# Substitutions in an antibody Fv designed against a Streptomyces DUF7848 domain

The starting design is an antibody Fv of 224 residues, modelled against a DUF7848 domain-containing protein from Streptomyces. All structures and binding changes described here come from computation, not from laboratory measurement.

Target sequence: MTRRVFRYVPYVIAQDPTAAPEYTSRCVSGDETDCGAESGARSDPADVEEWQRRHTQDTRHTRYRRTFADYAVLNPVEER

Starting design: VH: EVQLQQSGAELVKAGASVKLSCPASGLTITSGSLHWVKQRPEQGLEWIGRILPQFNFVKFDPKFQGKATITADTSSNTAYLQLSSLTSEDTAVYYCARRATFYSTYWGQGTTLTVSS VL: DIQMTQSSSSFSVSLGDRVTITCKATEDIDDYLAWYQQKPGSAPRLLISGADHLQTGVPSRFSGSGSGKDYTLSITSLQTEDVATYYCQQSEGGDWTFGGGTKLEIK

The two are predicted to dock like this:
Amino acid sequence: MTRRVFRYVPYVIAQDPTAAPEYTSRCVSGDETDCGAESGARSDPADVEEWQRRHTQDTRHTRYRRTFADYAVLNPVEER
Amino acid sequence: EVQLQQSGAELVKAGASVKLSCPASGLTITSGSLHWVKQRPEQGLEWIGRILPQFNFVKFDPKFQGKATITADTSSNTAYLQLSSLTSEDTAVYYCARRATFYSTYWGQGTTLTVSS
Amino acid sequence: DIQMTQSSSSFSVSLGDRVTITCKATEDIDDYLAWYQQKPGSAPRLLISGADHLQTGVPSRFSGSGSGKDYTLSITSLQTEDVATYYCQQSEGGDWTFGGGTKLEIK
């Protein structure tokens, strides 16, 4: 059996240094339905946390779904 | 009580490298951003860069790209600043600072680095 | 990249004076502005964050104001212990930029 072996170019997977991670929060409280208010993307978790505190102050909603995202880049290992 | 207990003064020869430490207590470094700041004798404050340890994301001021390396060890709750190819221009006090909330930032006491010929 | 410009590198002042230090950003920083006090041999001390939020333990003679690109630190009734260097700092977007500093000196 002859299976074609691909010549994989090896890659280093790294975090993309040109794009900061994103922090977001969405209020999932409310009476019968999901509130749905969102912080928008922030560059520091402290800013999202302050948005949450202010939203709770205003609405008394206390439950949040937080999303954290970063960016990856693959660099080929073609170093000579 | 939040504390950033920076490592002690360093005397290092030109051309060498040095690694400065910023152990944190009273908070977990993965919960926010940590910054490094340089101050040369009789000079102002210069931002070196920051790390978000949760993502191991690092960003530098362009002046320090290639000079500085910032890392964190979450198991020891410690951030590090490494400086390479030291020259007399690297003689300075180096501060770490930790943004804790929207309104608060904690500073270490500073580490004095002296680069000798 | 956001640059911060402080109005003067030094002021000669007298005790009891009202002192005003201004700081201008090259872009709108949406009140992500802090003021620091630094004395020789010490780390910077945060006085004001969020442009106008006075830190606990900072005397009420200190105040901050401004918005957009233009920000001001005011000290009313200057005291001996207020002799120091003052820095503004922006943190919009997570990156920091410091102003050049303003040193207060007693006449």
């Amino acid at each position: 059996m002859t299976r074609r072996v691909f010549r994989y170019v090896p890659y280093v997977i790294a975090q993309d240094p040109t794009a900061a991670p994103e922090y977001t929060s969405r209020c999932v409280s409310g009476d019968e339905t999901d509130c749905g208010a969102e912080s928008g993307a922030r560059s520091d978790p402290a800013d999202v946390e302050e948005w949450q505190r202010r939203h709770t102050q205003d609405t008394r909603h206390t439950r949040y779904r937080r999303t954290f995202a970063d960016y990856a880049v693959l660099n080929p290992v073609e170093e000579r | 009580e939040v504390q950033l207990q920076q490592s002690g003064a360093e005397l290092v020869k030109a051309g060498a490298s040095v690694k400065l430490s910023c152990p944190a207590s009273g908070l977990t470094i993965t919960s926010g951003s940590l910054h490094w700041v340089k101050q040369r004798p009789e000079q102002g404050l210069e931002w070196i860069g920051r790390i978000l340890p949760q993502f191991n994301f690092v960003k530098f001021d362009p002046k320090f790209q290639g000079k500085a390396t910032i890392t964190a060890d979450t198991s020891s709750n410690t951030a590090y600043l490494q400086l390479s190819s030291l020259t007399s221009e690297d003689t300075a006090v180096y501060y770490c600072a930790r943004r804790a909330t929207f309104y608060s930032t904690y500073w270490g006491q500073g580490t004095t680095l002296t680069v000798s010929s | 990249d956001i640059q911060m410009t402080q109005s003067s590198s030094s002021f000669s002042v007298s005790l009891g004076d009202r002192v005003t230090i201004t700081c201008k950003a090259t872009e709108d920083i949406d009140d992500y502005l802090a003021w620091y006090q630094q004395k020789p041999g010490s780390a910077p001390r945060l006085l004001i964050s969020g442009a106008d939020h006075l830190q606990t333990g900072v005397p009420s003679r200190f105040s901050g104001s401004g918005s957009g690109k233009d920000y001001t630190l005011s000290i009313t009734s200057l005291q001996t212990e207020d002799v120091a260097t003052y820095y503004c700092q922006q943190s919009e977007g997570g990156d920091w930029t410091f102003g050049g500093g303003t040193k207060l000196e007693i006449k």

Binder residues are marked HC (heavy chain) or LC (light chain) and numbered sequentially along each chain, not by an antibody numbering scheme.

The Fv sits across two neighbouring surfaces. In CDR-H2, HC L52, F55 and F57 cover strand and loop residues that include target Q15, P21, Y23 and F68. CDR-H3 faces a helix, where HC R99 forms a salt bridge with target D47, and HC F102 and Y103 lie against target E50. LC Y32 also meets target D47. In the loop before the helix, target S43 and D44 form hydrogen bonds with the LC G93 backbone and HC S33, respectively.

## HC Y103->S

HC Y103, in CDR-H3, rests against target E50 and hydrogen-bonds to target R54. The predicted binding outcome for serine here, compared with the starting design, is a loss. The variant cannot be placed reliably on the target. Serine keeps a hydroxyl but probably lacks the reach and surface of the ring, and the substitution is dropped.

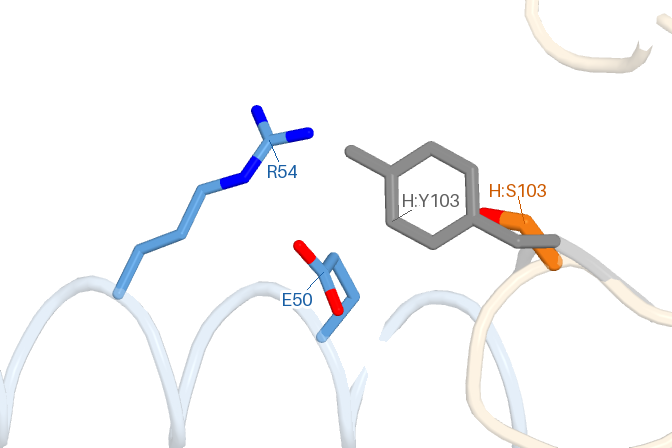
HC Y103->S near target E50 and R54, with the variant laid onto the earlier pose, the old side chain gray, the new one orange and target residues blue. The close-ups each come from a single predicted structure, whose polar contacts are dashed; the text follows the consensus of the predictions, so the two can differ.

## HC F102->Q

The neighbouring HC F102 also lies against target E50. With glutamine in its place, the binder is expected to underperform the starting design. No dependable pose emerges, which suggests that a flexible amide is a poor replacement for the broad ring, even beside a polar helix. Phenylalanine stays.

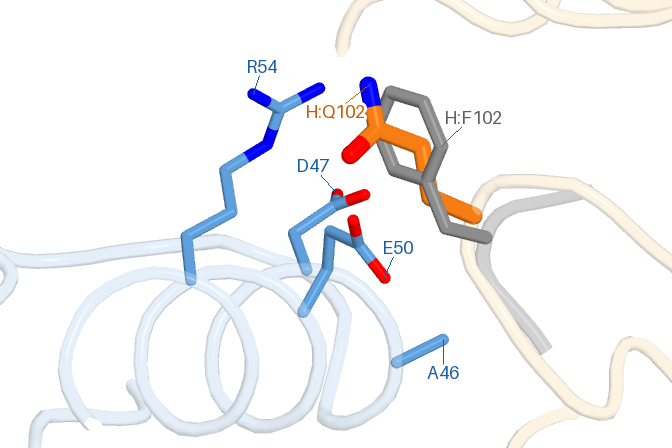
HC F102->Q, shown with target A46, D47, E50 and R54.

## LC G93->L

LC G93, in CDR-L3, hydrogen-bonds to target S43 through its backbone. In the prediction, leucine neither helps nor hurts binding. It only grazes target S43 and the hydrogen bond is gone, so that bond seems to contribute little. The starting design remains the best design so far.

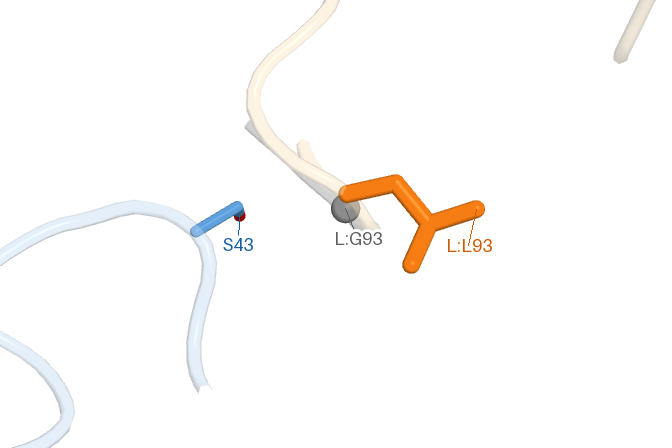
LC G93->L beside target S43.

## HC S31->D/R50->K/T101->Y/Y103->F

Three of these residues make only faint contact: HC S31 (CDR-H1) with target P45, HC R50 (CDR-H2) with target A20 and S43, and HC T101 (CDR-H3) with target A46. HC Y103 touches target E50 and bonds to target R54. With all four substitutions, predicted binding goes up, and this variant becomes the best design so far.

The pose shifts. HC D31 stays peripheral, HC K50 hydrogen-bonds to target S43, HC Y101 reaches target E49, and HC F103 spreads over target E49, E50 and R53. HC S33 adds a backbone hydrogen bond to target D44, while CDR-H2 exchanges some contacts for others. Greater aromatic coverage of the helix is a plausible cause, since glutamate and arginine offer nonpolar stems as well as charged tips. No single substitution can take the credit, however.

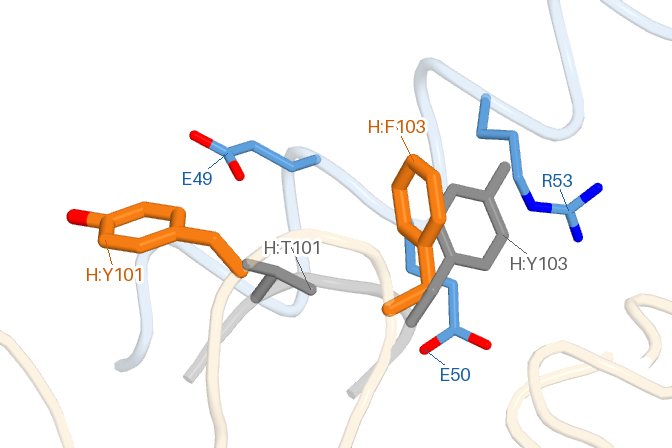
HC T101->Y/Y103->F with target E49, E50 and R53, the old binder laid onto the new pose.

## HC Y101->F

The newly introduced HC Y101 lies against target E49. The computed outcome of removing its hydroxyl is a gain over the best design so far, and the substitution is kept.

HC F101 contacts target P45 and A46 as well as E49. Nearby, HC R99 gains contact with target D44 and a hydrogen bond to the target A46 backbone, and the HC F102 backbone bonds to target E49. Proline and alanine form a small nonpolar patch at the start of the helix, where a ring probably settles more easily without a hydroxyl that needs a partner.

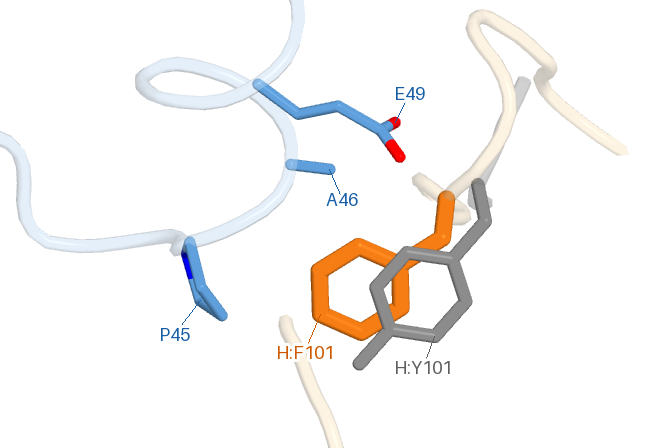
HC Y101->F with target P45, A46 and E49.

## LC S91->Y

LC S91, in CDR-L3, only brushes target D47. With tyrosine here, the binder is predicted to outbind the best design so far, and this substitution is also carried forward.

LC Y91 lies against target E50 and hydrogen-bonds to it, although HC R99 loses its bond to the target A46 backbone. The ring probably spans a gap that serine cannot, bringing a hydroxyl to the carboxylate. The comparison with HC position 101 suggests that a tyrosine hydroxyl is useful where it finds a partner.

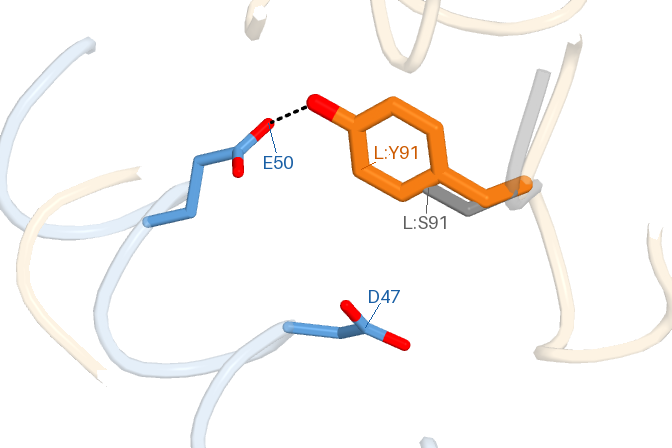
LC S91->Y with target D47 and E50.

## HC A100->G

HC A100, in CDR-H3, makes marginal contact with target A46. Glycine neither improves nor weakens modelled binding. It is just as marginal, and contacts lapse between HC S33 and target D44 and between HC F101 and target P45. The methyl group appears to matter little, and alanine is retained.

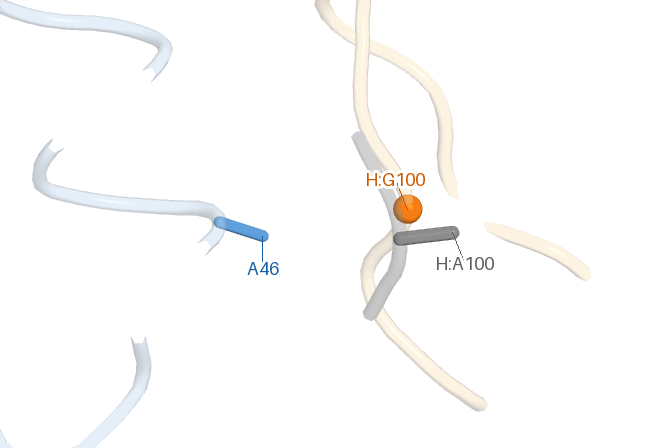
HC A100->G beside target A46.

## HC F55->P

HC F55, in CDR-H2, now nestles among target Q15, P21, F68 and D70. With proline, predicted binding goes down sharply, and the variant has no trustworthy pose. Proline removes the aromatic surface and constrains the loop backbone, and either effect could be responsible. The substitution is discarded.

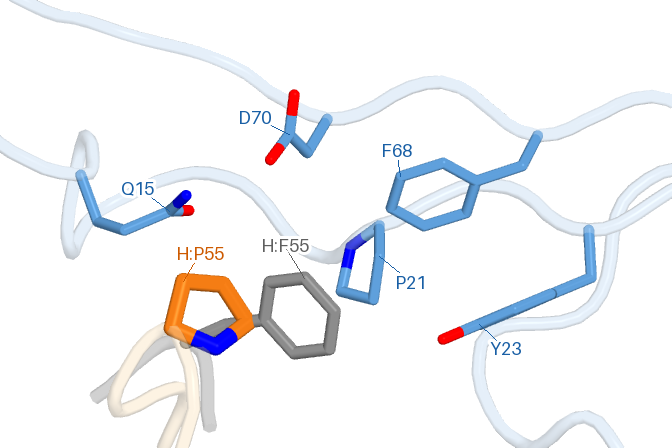
HC F55->P laid onto the earlier pose, with target Q15, P21, Y23, F68 and D70.

## HC F103->Y / LC D31->Q/Y32->K/G93->S

At this stage HC F103 covers target E50, R53 and R54. In CDR-L1, LC D31 forms a salt bridge with target R54, and LC Y32 contacts target R42, D47 and E50 while bonding to the backbone of target D47. LC G93 lightly touches target R42 and S43.

The predicted outcome for the four together is a large loss against the best design so far, and none is kept. The complex is too uncertain to read contacts from. Losing both the salt bridge and the well-connected LC Y32 ring is a likely cause, but the effects cannot be separated.

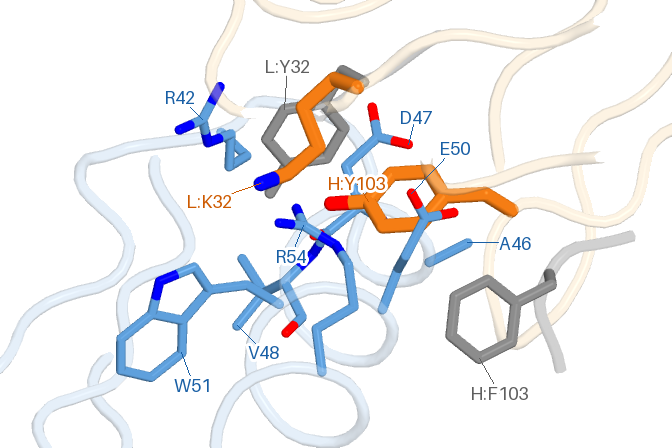
HC F103->Y and LC Y32->K laid onto the earlier pose, with target R42, A46, D47, V48, E50, W51 and R54.

## HC S33->R

HC S33, in CDR-H1, sits against target D44 and hydrogen-bonds to it through both side chain and backbone. With arginine, the binder is expected to fall short of the best design so far.

HC R33 still touches target D44, but it forms no salt bridge and bonds instead to target Y23 and the target S43 backbone. The long side chain apparently overshoots the aspartate, so opposite charges are no guarantee of pairing. Serine stays.

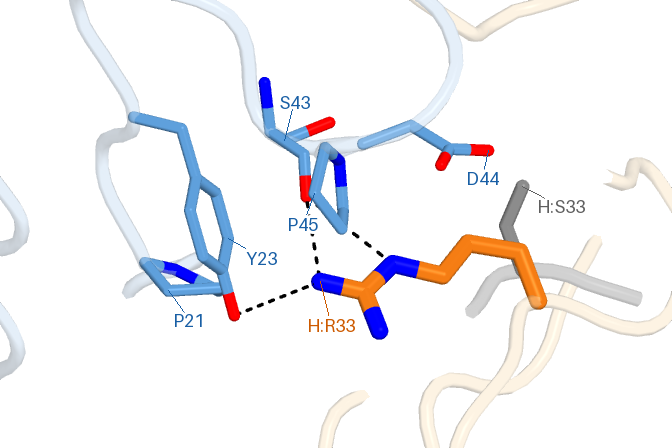
HC S33->R with target P21, Y23, S43, D44 and P45.

## LC G50->R

LC G50, in CDR-L2, is at the fringe of target E50 and R54. Arginine here hurts predicted binding and is not adopted.

LC R50 bonds to the target E50 backbone and, through its own backbone, to target R54, which also gains a salt bridge with LC D52. However, the new positive charge lies close to that of target R54. HC F103 and LC D30 lose their contacts with target R54, and LC Y32 loses its contact with target E50. Repulsion and disturbed packing probably outweigh the added bonds.

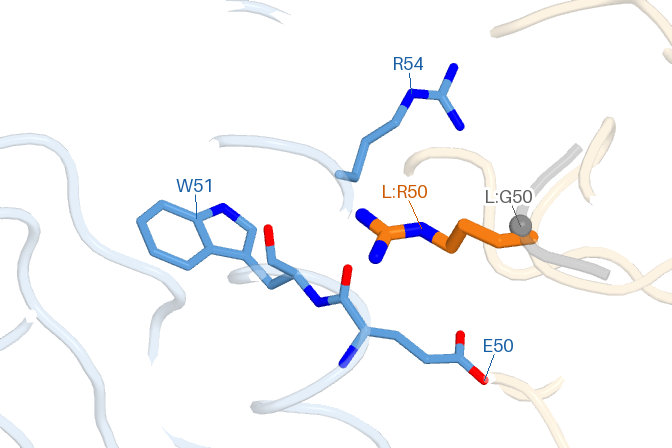
LC G50->R with target E50, W51 and R54.

## HC S33->L/K50->R/F102->Y / LC Y91->I

Each of these residues makes a hydrogen bond: HC S33 to target D44, HC K50 to target S43, the HC F102 backbone to target E49, and LC Y91 to target E50. The HC F102 ring also meets target R53.

With the four replaced, computed binding falls steeply, and no reliable pose is found. Leucine and isoleucine cannot supply the hydroxyls that engage two target carboxylates, which may explain the drop, though the other substitutions could contribute. The best design so far is unchanged.

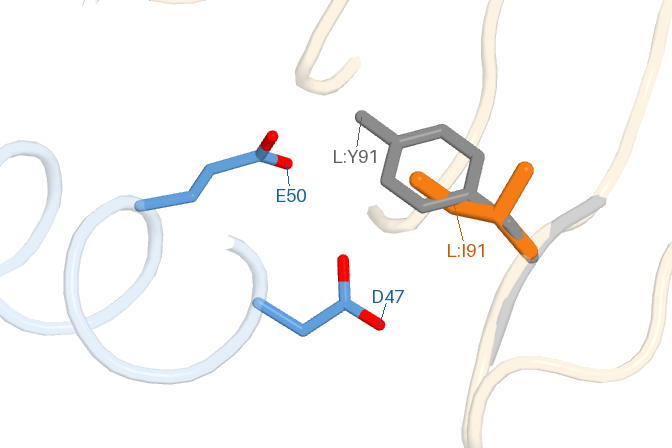
LC Y91->I laid onto the earlier pose, with target D47 and E50.

## HC F55->M

This variant returns to HC F55 and its contacts with target Q15, P21, F68 and D70. The predicted outcome for methionine is a loss, though a smaller one than for proline. HC M55 keeps target Q15, P21 and F68 but no longer reaches target D70. A flexible nonpolar chain seems to replace the flat ring only in part, so phenylalanine remains.

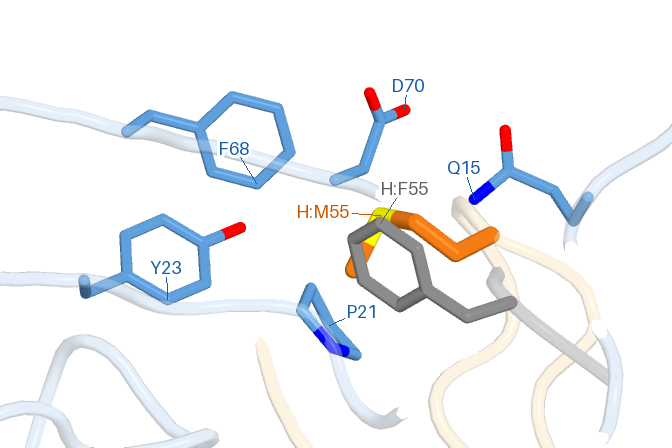
HC F55->M with target Q15, P21, Y23, F68 and D70.

## HC F57->S

HC F57, in CDR-H2, lies along target loop residues T18, A19 and A20. With serine, the binder is predicted to trail the best design so far by a wide margin, and its placement becomes uncertain. These small target side chains probably leave a shallow surface that a ring can cover and serine cannot. The substitution is dropped.

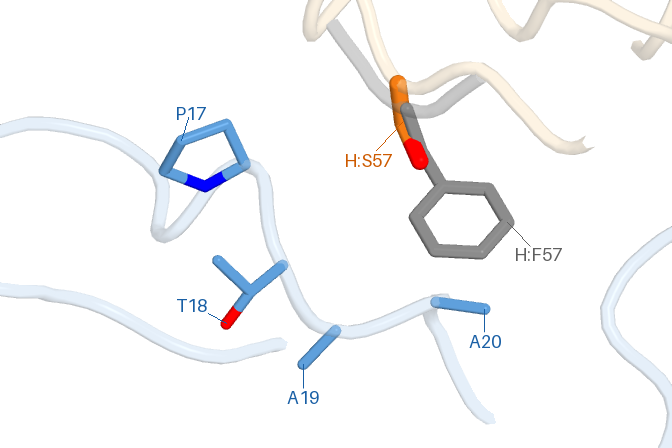
HC F57->S laid onto the earlier pose, with target P17, T18, A19 and A20.

## HC Q54->A/F55->Y/R99->F/F101->T

HC Q54 only skims target Q15 and Y23, next to HC F55 in its site by target P21 and F68. HC R99 touches target D44 and A46 and forms salt bridges with target D47 and E50. HC F101 covers target P45, A46 and E49.

Together, the substitutions greatly hurt predicted binding, leave no credible pose and are discarded. Removing the positive charge from an acidic patch, along with the ring at HC position 101, is a reasonable explanation. The variant does not show how tyrosine alone would fare at HC position 55.

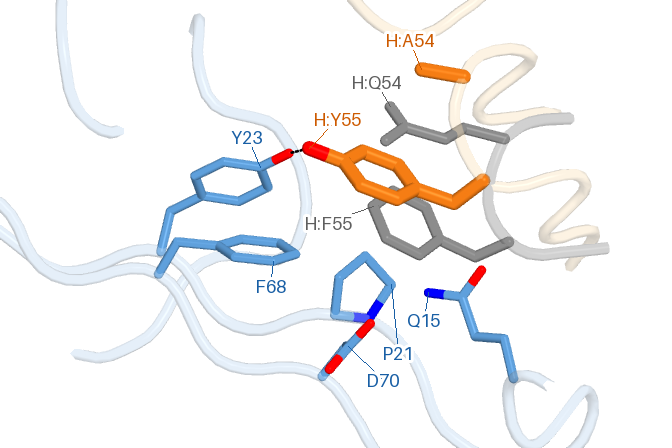
HC Q54->A/F55->Y with target Q15, P21, Y23, F68 and D70.

## LC G93->T

LC G93 has only glancing contact with target R42 and S43 in the best design so far. With threonine, modelled binding stays put. LC T93 makes no persistent contact with the target, which, like the leucine result, points to a tolerant edge position. Glycine is retained.

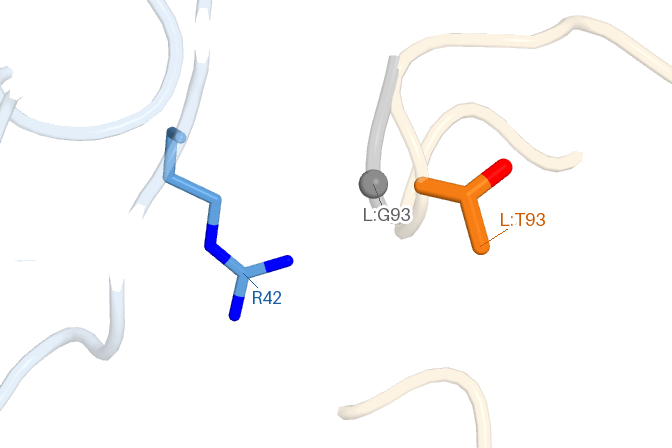
LC G93->T near target R42.

## LC D31->E

LC D31 rests against target R54 and forms a salt bridge with it. The predicted outcome for glutamate, relative to the best design so far, is a wash. LC E31 keeps the salt bridge without the close packing, suggesting that the flexible arginine can pair with an acid of either length. Aspartate stays.

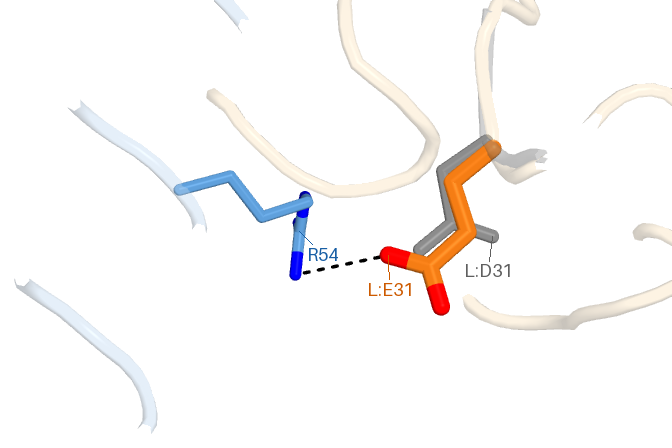
LC D31->E beside target R54.

## The resulting design

The best design overall carries HC S31->D/R50->K/T101->F/Y103->F and LC S91->Y. It is predicted to bind far better than the starting design, and its interface is modelled with confidence.

Final design: VH: EVQLQQSGAELVKAGASVKLSCPASGLTITDGSLHWVKQRPEQGLEWIGKILPQFNFVKFDPKFQGKATITADTSSNTAYLQLSSLTSEDTAVYYCARRAFFFSTYWGQGTTLTVSS VL: DIQMTQSSSSFSVSLGDRVTITCKATEDIDDYLAWYQQKPGSAPRLLISGADHLQTGVPSRFSGSGSGKDYTLSITSLQTEDVATYYCQQYEGGDWTFGGGTKLEIK

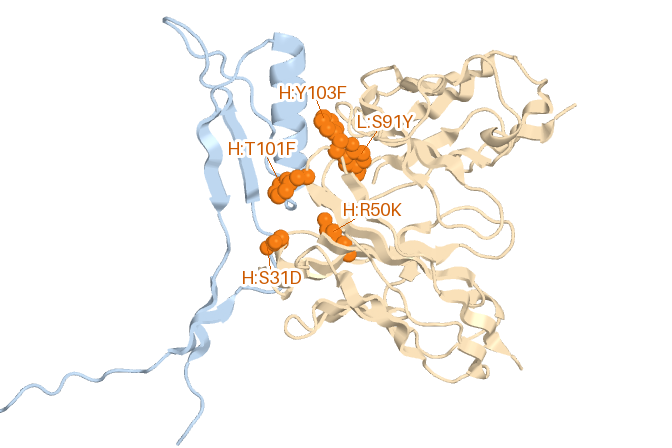
The whole final complex, with the target pale blue, the binder pale orange and side chains that differ from the start as orange spheres.

## What this target wants from a binder

The predictions favor aromatic coverage of two surfaces. HC F55 suits the site around target P21 and F68, and HC F57 suits the loop from target T18 to A20. Along the helix, rings at HC positions 101, 102 and 103 cover residues from target P45 to R54, with phenylalanine preferred to tyrosine at HC position 101.

They also favor polar groups of the right reach: a small serine at HC position 33 for target D44, tyrosine at LC position 91 for target E50, and aspartate or glutamate at LC position 31 for target R54. HC R99 pairs with target D47 and E50, LC Y32 lies against both, and HC K50 bonds to target S43, although none of these binder residues is tested alone. The same caution applies to the untested salt bridge between LC E92 and target R42.

LC position 93 tolerates leucine or threonine, and HC position 100 tolerates glycine, with no predicted benefit. The predictions argue against replacing the contacting HC rings with small or flexible side chains, putting a long arginine at HC position 33, or placing a positive charge beside target R54.